A binder for this site on an HPt domain-containing protein faces a mixed surface, where helices expose leucine, methionine and tyrosine side chains among charged ones. Covering the nonpolar groups releases water, while covering a charge is costly unless it finds a polar partner.

Target sequence: MNAVMKVIDKDLALQRAGGNAQLAAELFTMLLRELPQQRAGIEAALAAGDYPALQHLVHKLNGSATYCGVPALKAAADSLESALKRGETGVAVSGVATIVEEIERVLRQAA

Starting nanobody (VHH): QVQLQESGGGLVQAGGSLRLSCAASGTISSLGNMGWYRQAPGKQREWVAGILSSGNTIYADFVKGRFTISRDNAKNTVFLQMNSLKPEDTAVYYCNRLDFFFDDSDGPWGKGTQVTVSS

All structures and outcomes here are computed predictions rather than measurements, and real binding may differ. Numbering runs sequentially along each chain, without an antibody scheme. Each trial alters the best design so far, called the template.

Initially, the binder's CDR2 lies against target Asn20, Leu23, Glu26 and Met30, and its CDR3 spans from Met30 to His56 and Lys60. Binder Trp47, Ile58 and Phe101 meet target Tyr67, while framework Asp61 forms a salt bridge with target Arg16.

Trial 1 changes Ser54 to Gln in CDR2, with Leu98 to Gly and Ser105 to Tyr in CDR3, and computed binding goes down sharply. In the template, Ser54 hydrogen-bonds to target Glu26, Ser105 does so to target His56, and Leu98 grazes target Met30. The variant has no reliable placement, and the three effects cannot be separated.

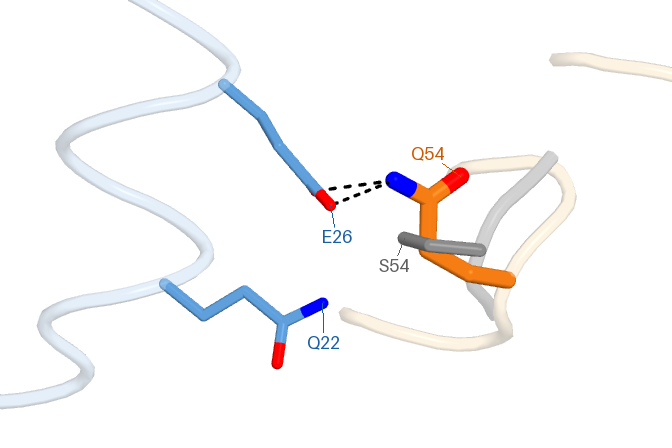
Ser54 to Gln beside target Gln22 and Glu26, with the old side chain gray, the new one orange and target residues blue. Only one of the repeated predictions is pictured each time, with dashes for its possible hydrogen bonds; some don't hold up in repeat predictions, and the text doesn't count them.

In trial 2, Leu52 to His in CDR2 is predicted to be severely damaging. The leucine rests against target Glu26 and Met30, whereas the histidine variant cannot be positioned with confidence. A polar ring may be a poor substitute for hydrocarbon next to the methionine.

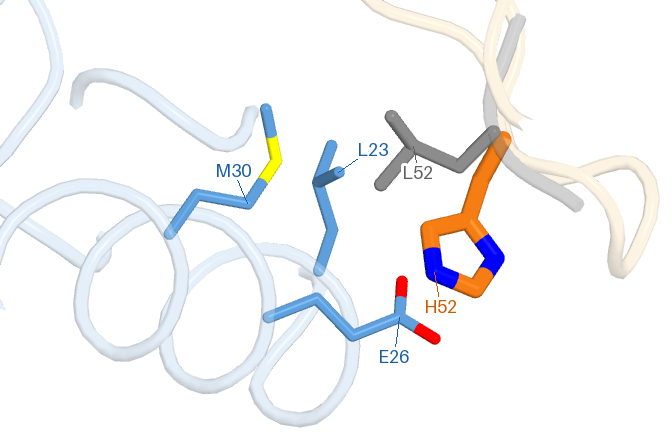
Leu52 to His, laid onto the template's pose, with target Leu23, Glu26 and Met30.

Trial 3 changes Asn56 to Leu in CDR2, and computed binding goes down. The asparagine hydrogen-bonds to target Asn20 and Glu26 while lying against Leu23. Leucine has similar bulk but no polar side-chain atoms, so loss of those bonds is a likely cause, although the new pose is uncertain.

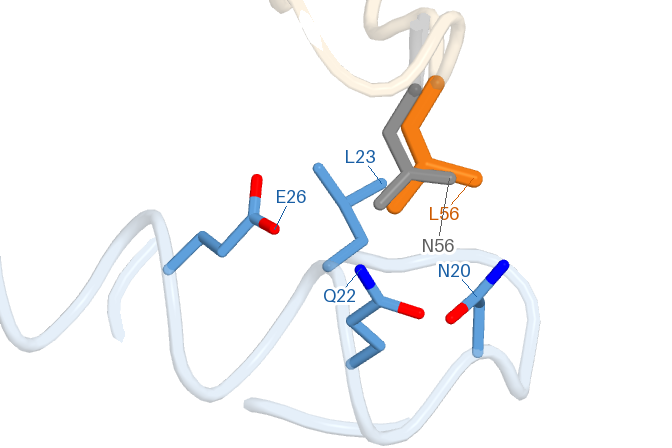
Asn56 to Leu, with target Asn20, Gln22, Leu23 and Glu26.

Trial 4 combines Asn33 to Ser, Ile58 to Leu and Asp99 to Arg, one in each CDR, and is predicted to be highly damaging. Of the original residues, only Ile58 makes a substantial contact, with target Tyr67. No dependable pose emerges to show whether altered branching, reversed charge or the CDR1 change is responsible.

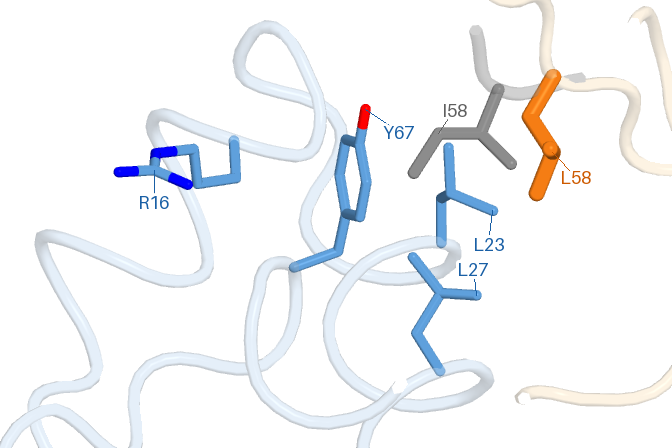
Ile58 to Leu, with target Arg16, Leu23, Leu27 and Tyr67.

With Leu52 to Pro, Tyr59 to Thr and Phe101 to Met in trial 5, computed binding goes down. The template's Phe101 lies against target Tyr67, which Tyr59 only brushes. The new contacts are unresolved, but proline could distort CDR2 near target Met30, and methionine lacks a flat ring to set against the tyrosine.

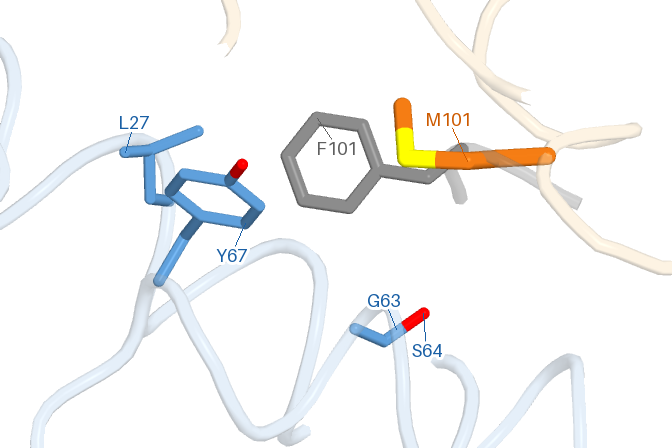
Phe101 to Met, laid onto the template's pose, with target Leu27, Gly63, Ser64 and Tyr67.

Trial 6 makes Ser54 to Tyr, Ile58 to Val and Phe100 to Ile, a set predicted to be damaging. In CDR3, Phe100 covers target Met30, Leu31, Glu34 and Ser64. Smaller residues at binder positions 58 and 100 may leave gaps, and tyrosine may crowd target Glu26, though the pose is too uncertain to tell.

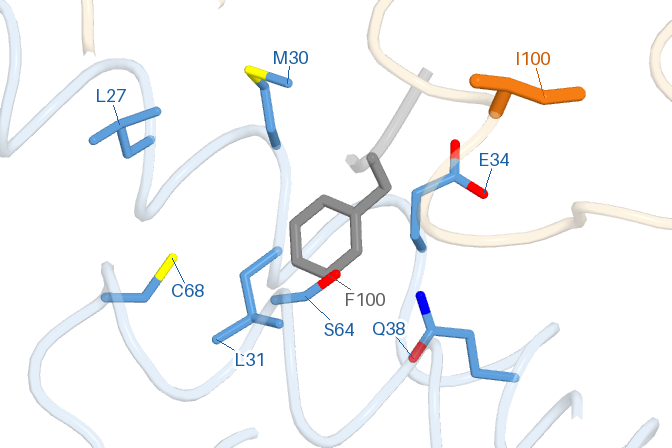
Phe100 to Ile, laid onto the template's pose, with target Leu27, Met30, Leu31, Glu34 and Ser64.

Asn56 to Ser, in trial 7, sends computed binding down. The variant lacks a trustworthy pose. Serine is polar but probably too short to bridge target Asn20 and Glu26 as asparagine does. Taken with the leucine result, this suggests that the position needs both reach and hydrogen bonding.

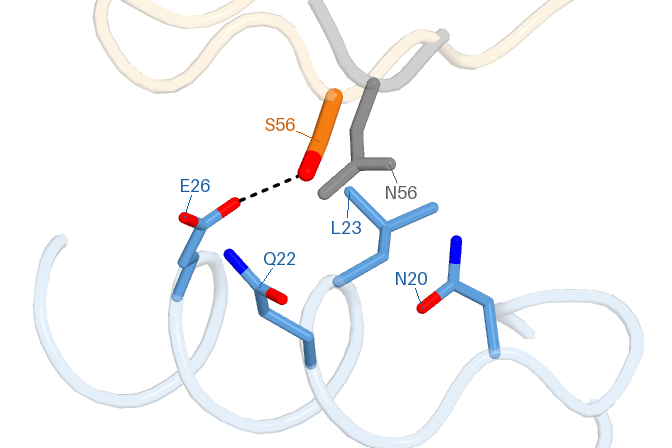
Asn56 to Ser, with target Asn20, Gln22, Leu23 and Glu26.

In trial 8, Asn33 to Asp in CDR1 is predicted to be tolerated, with computed binding about level. Both residues merely skim target Met30, so the added charge probably stays at the rim of the interface. Binder Phe102 loses its contact with target Gly63 at no evident cost. The starting design remains the template.

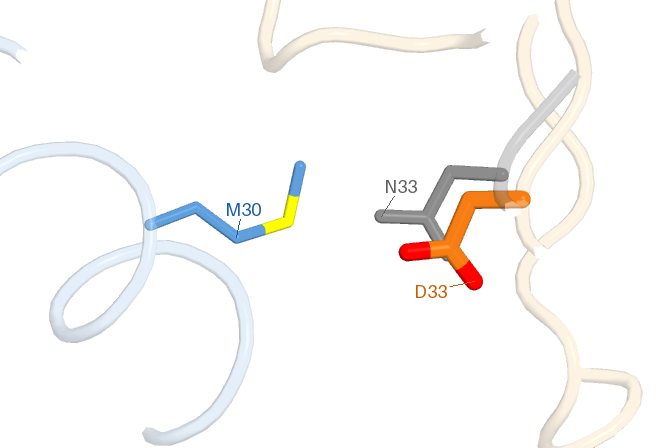
Asn33 to Asp beside target Met30.

Trial 9 changes Ser54 to Val, Phe102 to Leu and Asp103 to Ala, and computed binding goes down steeply. Both original CDR3 residues lean on target Lys60, with Asp103 forming a salt bridge. No pose is secure, but alanine cannot pair with that charge, nor can valine reproduce the serine's hydrogen bond to target Glu26.

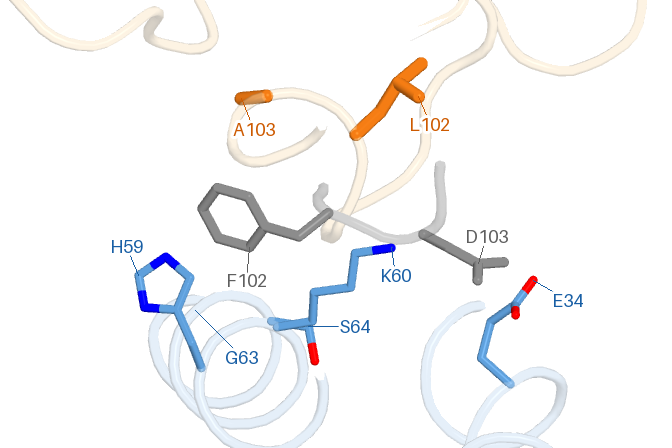
Phe102 to Leu and Asp103 to Ala, with target Glu34, His59, Lys60, Gly63 and Ser64.

Trial 10 combines Leu52 to Phe, Leu98 to Phe and Asp99 to Ser, and is predicted to be strongly advantageous. Where Leu52 met target Glu26 and Met30, Phe52 covers Leu23, Glu26 and Leu27. Phe98 turns a glancing contact with target Met30 into packing against Leu27 and Met30. Ser99 lightly touches target Met30 and Glu34, whereas the aspartate had no consistent partner. The rings plausibly fill the nonpolar patch better, and removing an acid may ease repulsion from target Glu34, but no single change can be credited.

Neighbouring residues also adjust. Binder Asn56 gains a hydrogen bond to target Gln22, and binder Ile58 reaches target Leu27. In CDR3, Phe100 gains target Tyr67 while giving up Leu31 and a backbone bond to Ser64. This variant becomes the template.

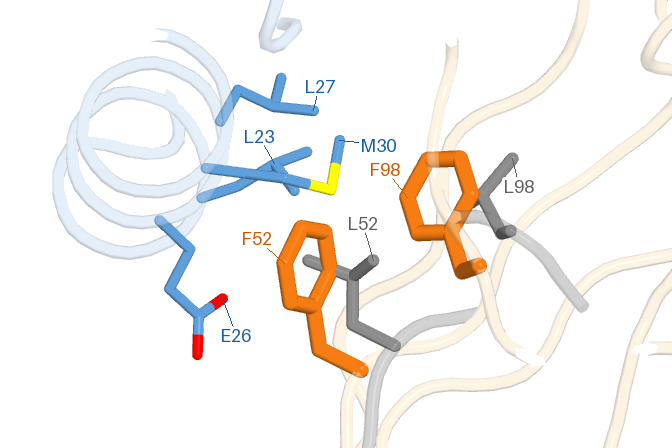
Leu52 to Phe and Leu98 to Phe, with target Leu23, Glu26, Leu27 and Met30.

After Phe52 to Asp in trial 11, computed binding goes down markedly. The ring that covered target Leu23 and Leu27 is gone, and no convincing pose remains. A carboxylate here would probably shield the leucines poorly and repel target Glu26.

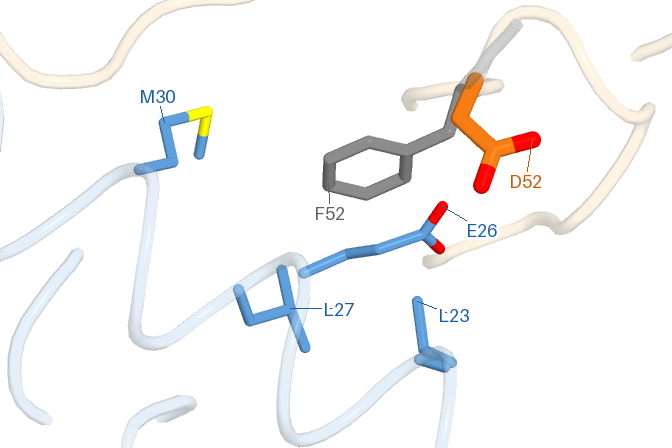
Phe52 to Asp, laid onto the template's pose, with target Leu23, Glu26, Leu27 and Met30.

Trial 12 introduces Asn33 to Ser, Phe98 to Met and Ser99 to Arg, together predicted to be very damaging. The binder is modelled at another site. Position 98 trades target Leu27 and Met30 for Val93 and Ala97, Ser33 meets target Ala97 and Glu101, and Arg99 pairs with target Glu101 and Glu102. These new salt bridges apparently do not make up for the abandoned interface.

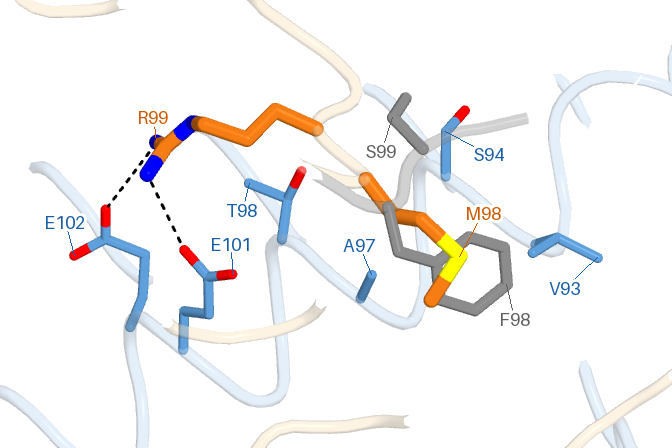
Phe98 to Met and Ser99 to Arg, with the old binder laid onto the new pose near target Val93, Ala97, Glu101 and Glu102.

In trial 13, Phe52 to Ile, Asn56 to Ser and Phe101 to Gly drive computed binding far down. In the present template, Phe101 nestles among target Leu31, Glu34, Gln38, Lys60, Leu61 and Ser64, whereas glycine only brushes Gln38 and Lys60. Ile52 scarcely reaches the surface that the ring covered, and Ser56 keeps target Leu23 but loses the hydrogen bonds. Contact thins at all three positions.

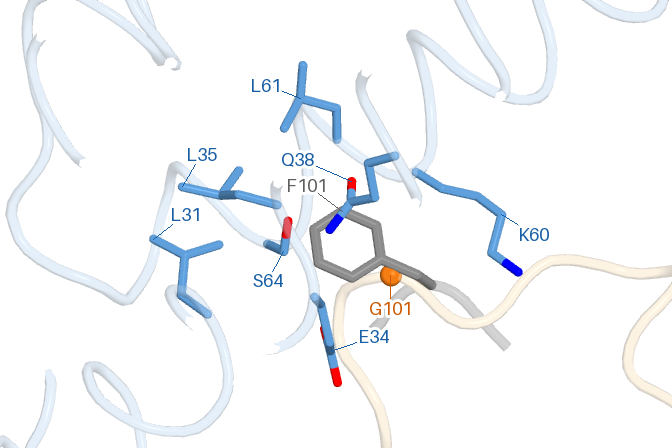
Phe101 to Gly, with target Leu31, Glu34, Gln38, Lys60, Leu61 and Ser64.

Ser54 to Met, Ile58 to Leu and Phe100 to Asp make up trial 14, which is predicted to be severely damaging. The template's Phe100 sits against target Leu27, Met30, Ser64 and Tyr67, sharing the leucine and tyrosine with binder Ile58. The variant's placement is unclear. Burying a charge there and losing the Ser54 hydroxyl are both plausible costs.

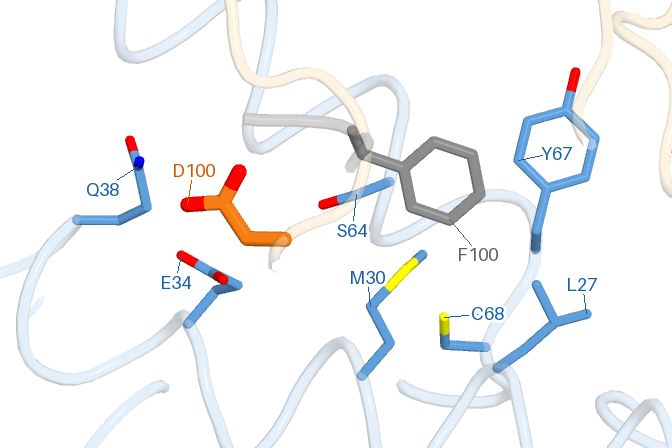
Phe100 to Asp, laid onto the template's pose, with target Leu27, Met30, Glu34, Ser64 and Tyr67.

Trial 15 changes Phe52 to Trp, Ser99 to Thr and Phe101 to Tyr, and computed binding goes down greatly. The binder shifts, putting Trp52 on target Glu43, Leu46, Val96 and Val100 and bonding Thr99 to target Glu101. Tyr101 makes only faint contacts, and the salt bridge from binder Asp61 to target Arg16 disappears. Each change adds bulk, which the original fit may not accommodate.

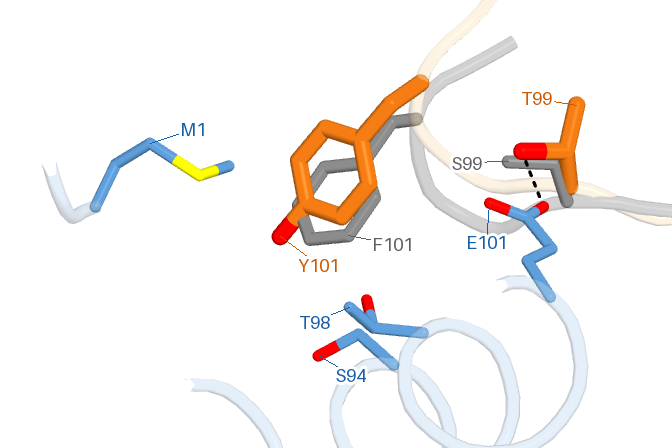
Phe101 to Tyr and Ser99 to Thr, with the old binder laid onto the new pose near target Met1, Ser94, Thr98 and Glu101.

In trial 16, Phe52 to Arg, Phe98 to Val and Phe100 to Gln are jointly predicted to be highly damaging. All three rings converge on target Leu27 in the template. Their charged, small and polar replacements yield no reliable pose, consistent with a loss of hydrophobic cover.

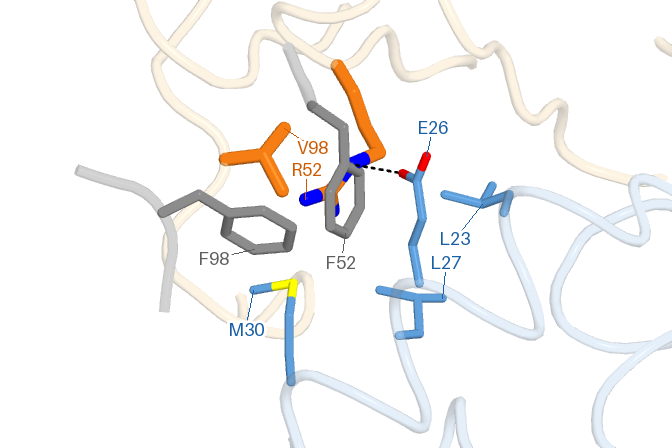
Phe52 to Arg and Phe98 to Val, with target Leu23, Glu26, Leu27 and Met30.

Trial 17 applies Phe52 to Lys, Asn56 to Ile and Phe101 to Trp, and computed binding goes down sharply. Isoleucine cannot keep the hydrogen bonds to target Asn20, Gln22 and Glu26. Lysine may cover the target leucines poorly, and tryptophan may overfill the space by target Leu31 and Leu61, but the new contacts cannot be established.

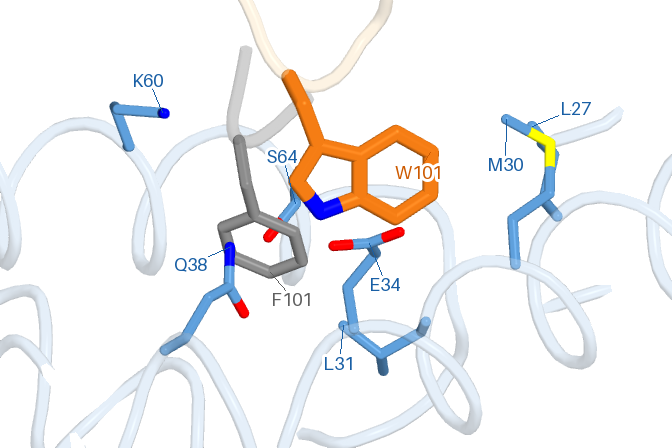
Phe101 to Trp, with target Leu31, Glu34, Gln38, Lys60 and Ser64.

In trial 18, Tyr59 to Ile in CDR2 is predicted to be advantageous. Either side chain only grazes target Tyr67, so local contacts do not explain the gain. Elsewhere, the backbone of binder Phe100 acquires a hydrogen bond to target Glu34, which may reflect an indirect adjustment of the fit. The change is carried into the template.

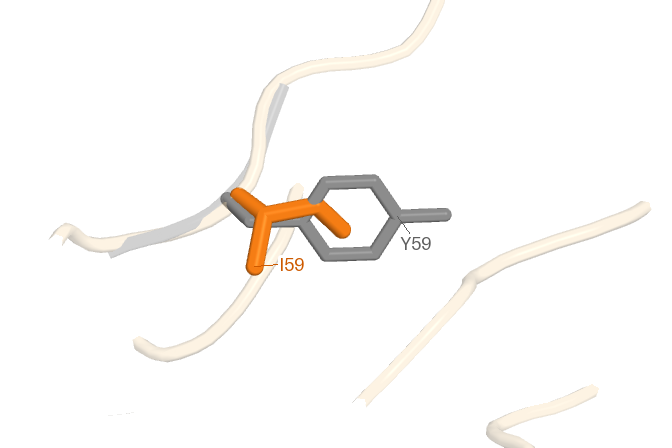
Tyr59 to Ile, with no target residue near enough to be drawn.

With Ser54 to Asn, Thr57 to Ile and Asp103 to Leu in trial 19, computed binding goes down steeply. Position 54 loses its hydrogen bond to target Glu26, and position 57 stays marginal beside target Leu23. Leu103 settles on target Gly63 and Ser64, whereas the aspartate just touched Lys60. Binder Phe52, Asn56 and Ser99 lose interactions with target Glu26, Gln22 and Glu34, respectively, so the added packing seems not to offset the weakened polar network. The template is retained.

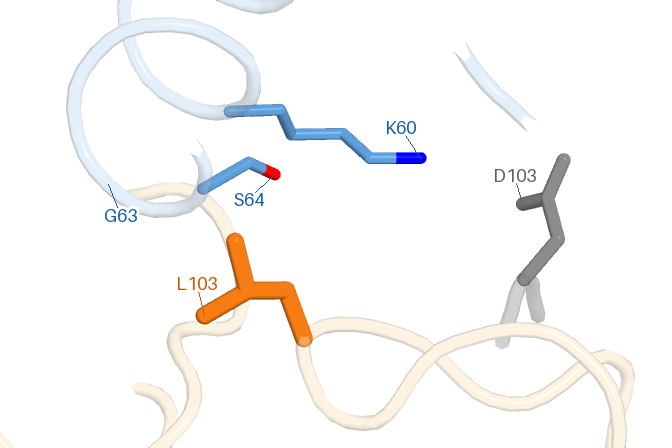
Asp103 to Leu, with the old binder laid onto the new pose near target Lys60, Gly63 and Ser64.

The best design overall comes from trial 18 and carries Leu52 to Phe, Tyr59 to Ile, Leu98 to Phe and Asp99 to Ser. Its computed binding is far above that of the start, and its interface is predicted with confidence.

Final sequence: QVQLQESGGGLVQAGGSLRLSCAASGTISSLGNMGWYRQAPGKQREWVAGIFSSGNTIIADFVKGRFTISRDNAKNTVFLQMNSLKPEDTAVYYCNRFSFFFDDSDGPWGKGTQVTVSS

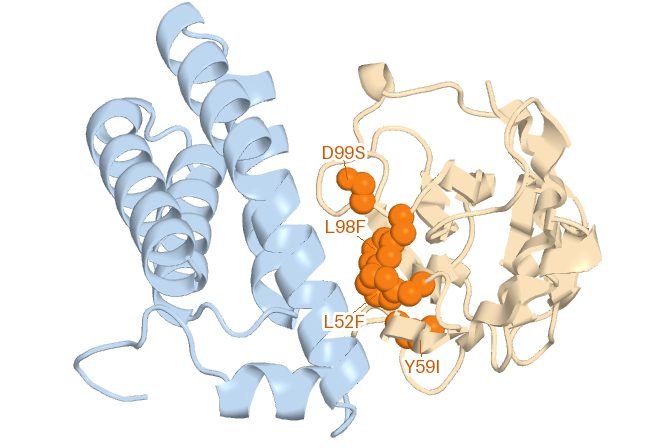
The whole final complex, with the target pale blue, the binder pale orange and side chains that differ from the start as orange spheres.

The predictions favor a binder that covers target Leu23, Leu27 and Met30 with phenylalanines at positions 52, 98 and 100, while its Phe101 sits among target Glu34, Gln38, Lys60 and Leu61. Nonpolar binder Trp47 and Ile58 flank target Tyr67. Around this core they favor compact polar side chains: Ser54 for target Glu26, Asn56 for target Asn20, Gln22 and Glu26, Ser99 for target Glu34, and Asp61 for target Arg16. Isoleucine is preferred to tyrosine at binder position 59, for no clear reason.

Single changes argue against histidine or aspartate at binder position 52, and against leucine or serine at 56. Less directly, combined changes argue against shrinking, charging or enlarging the core phenylalanines, replacing Ser54, or placing arginine at 99.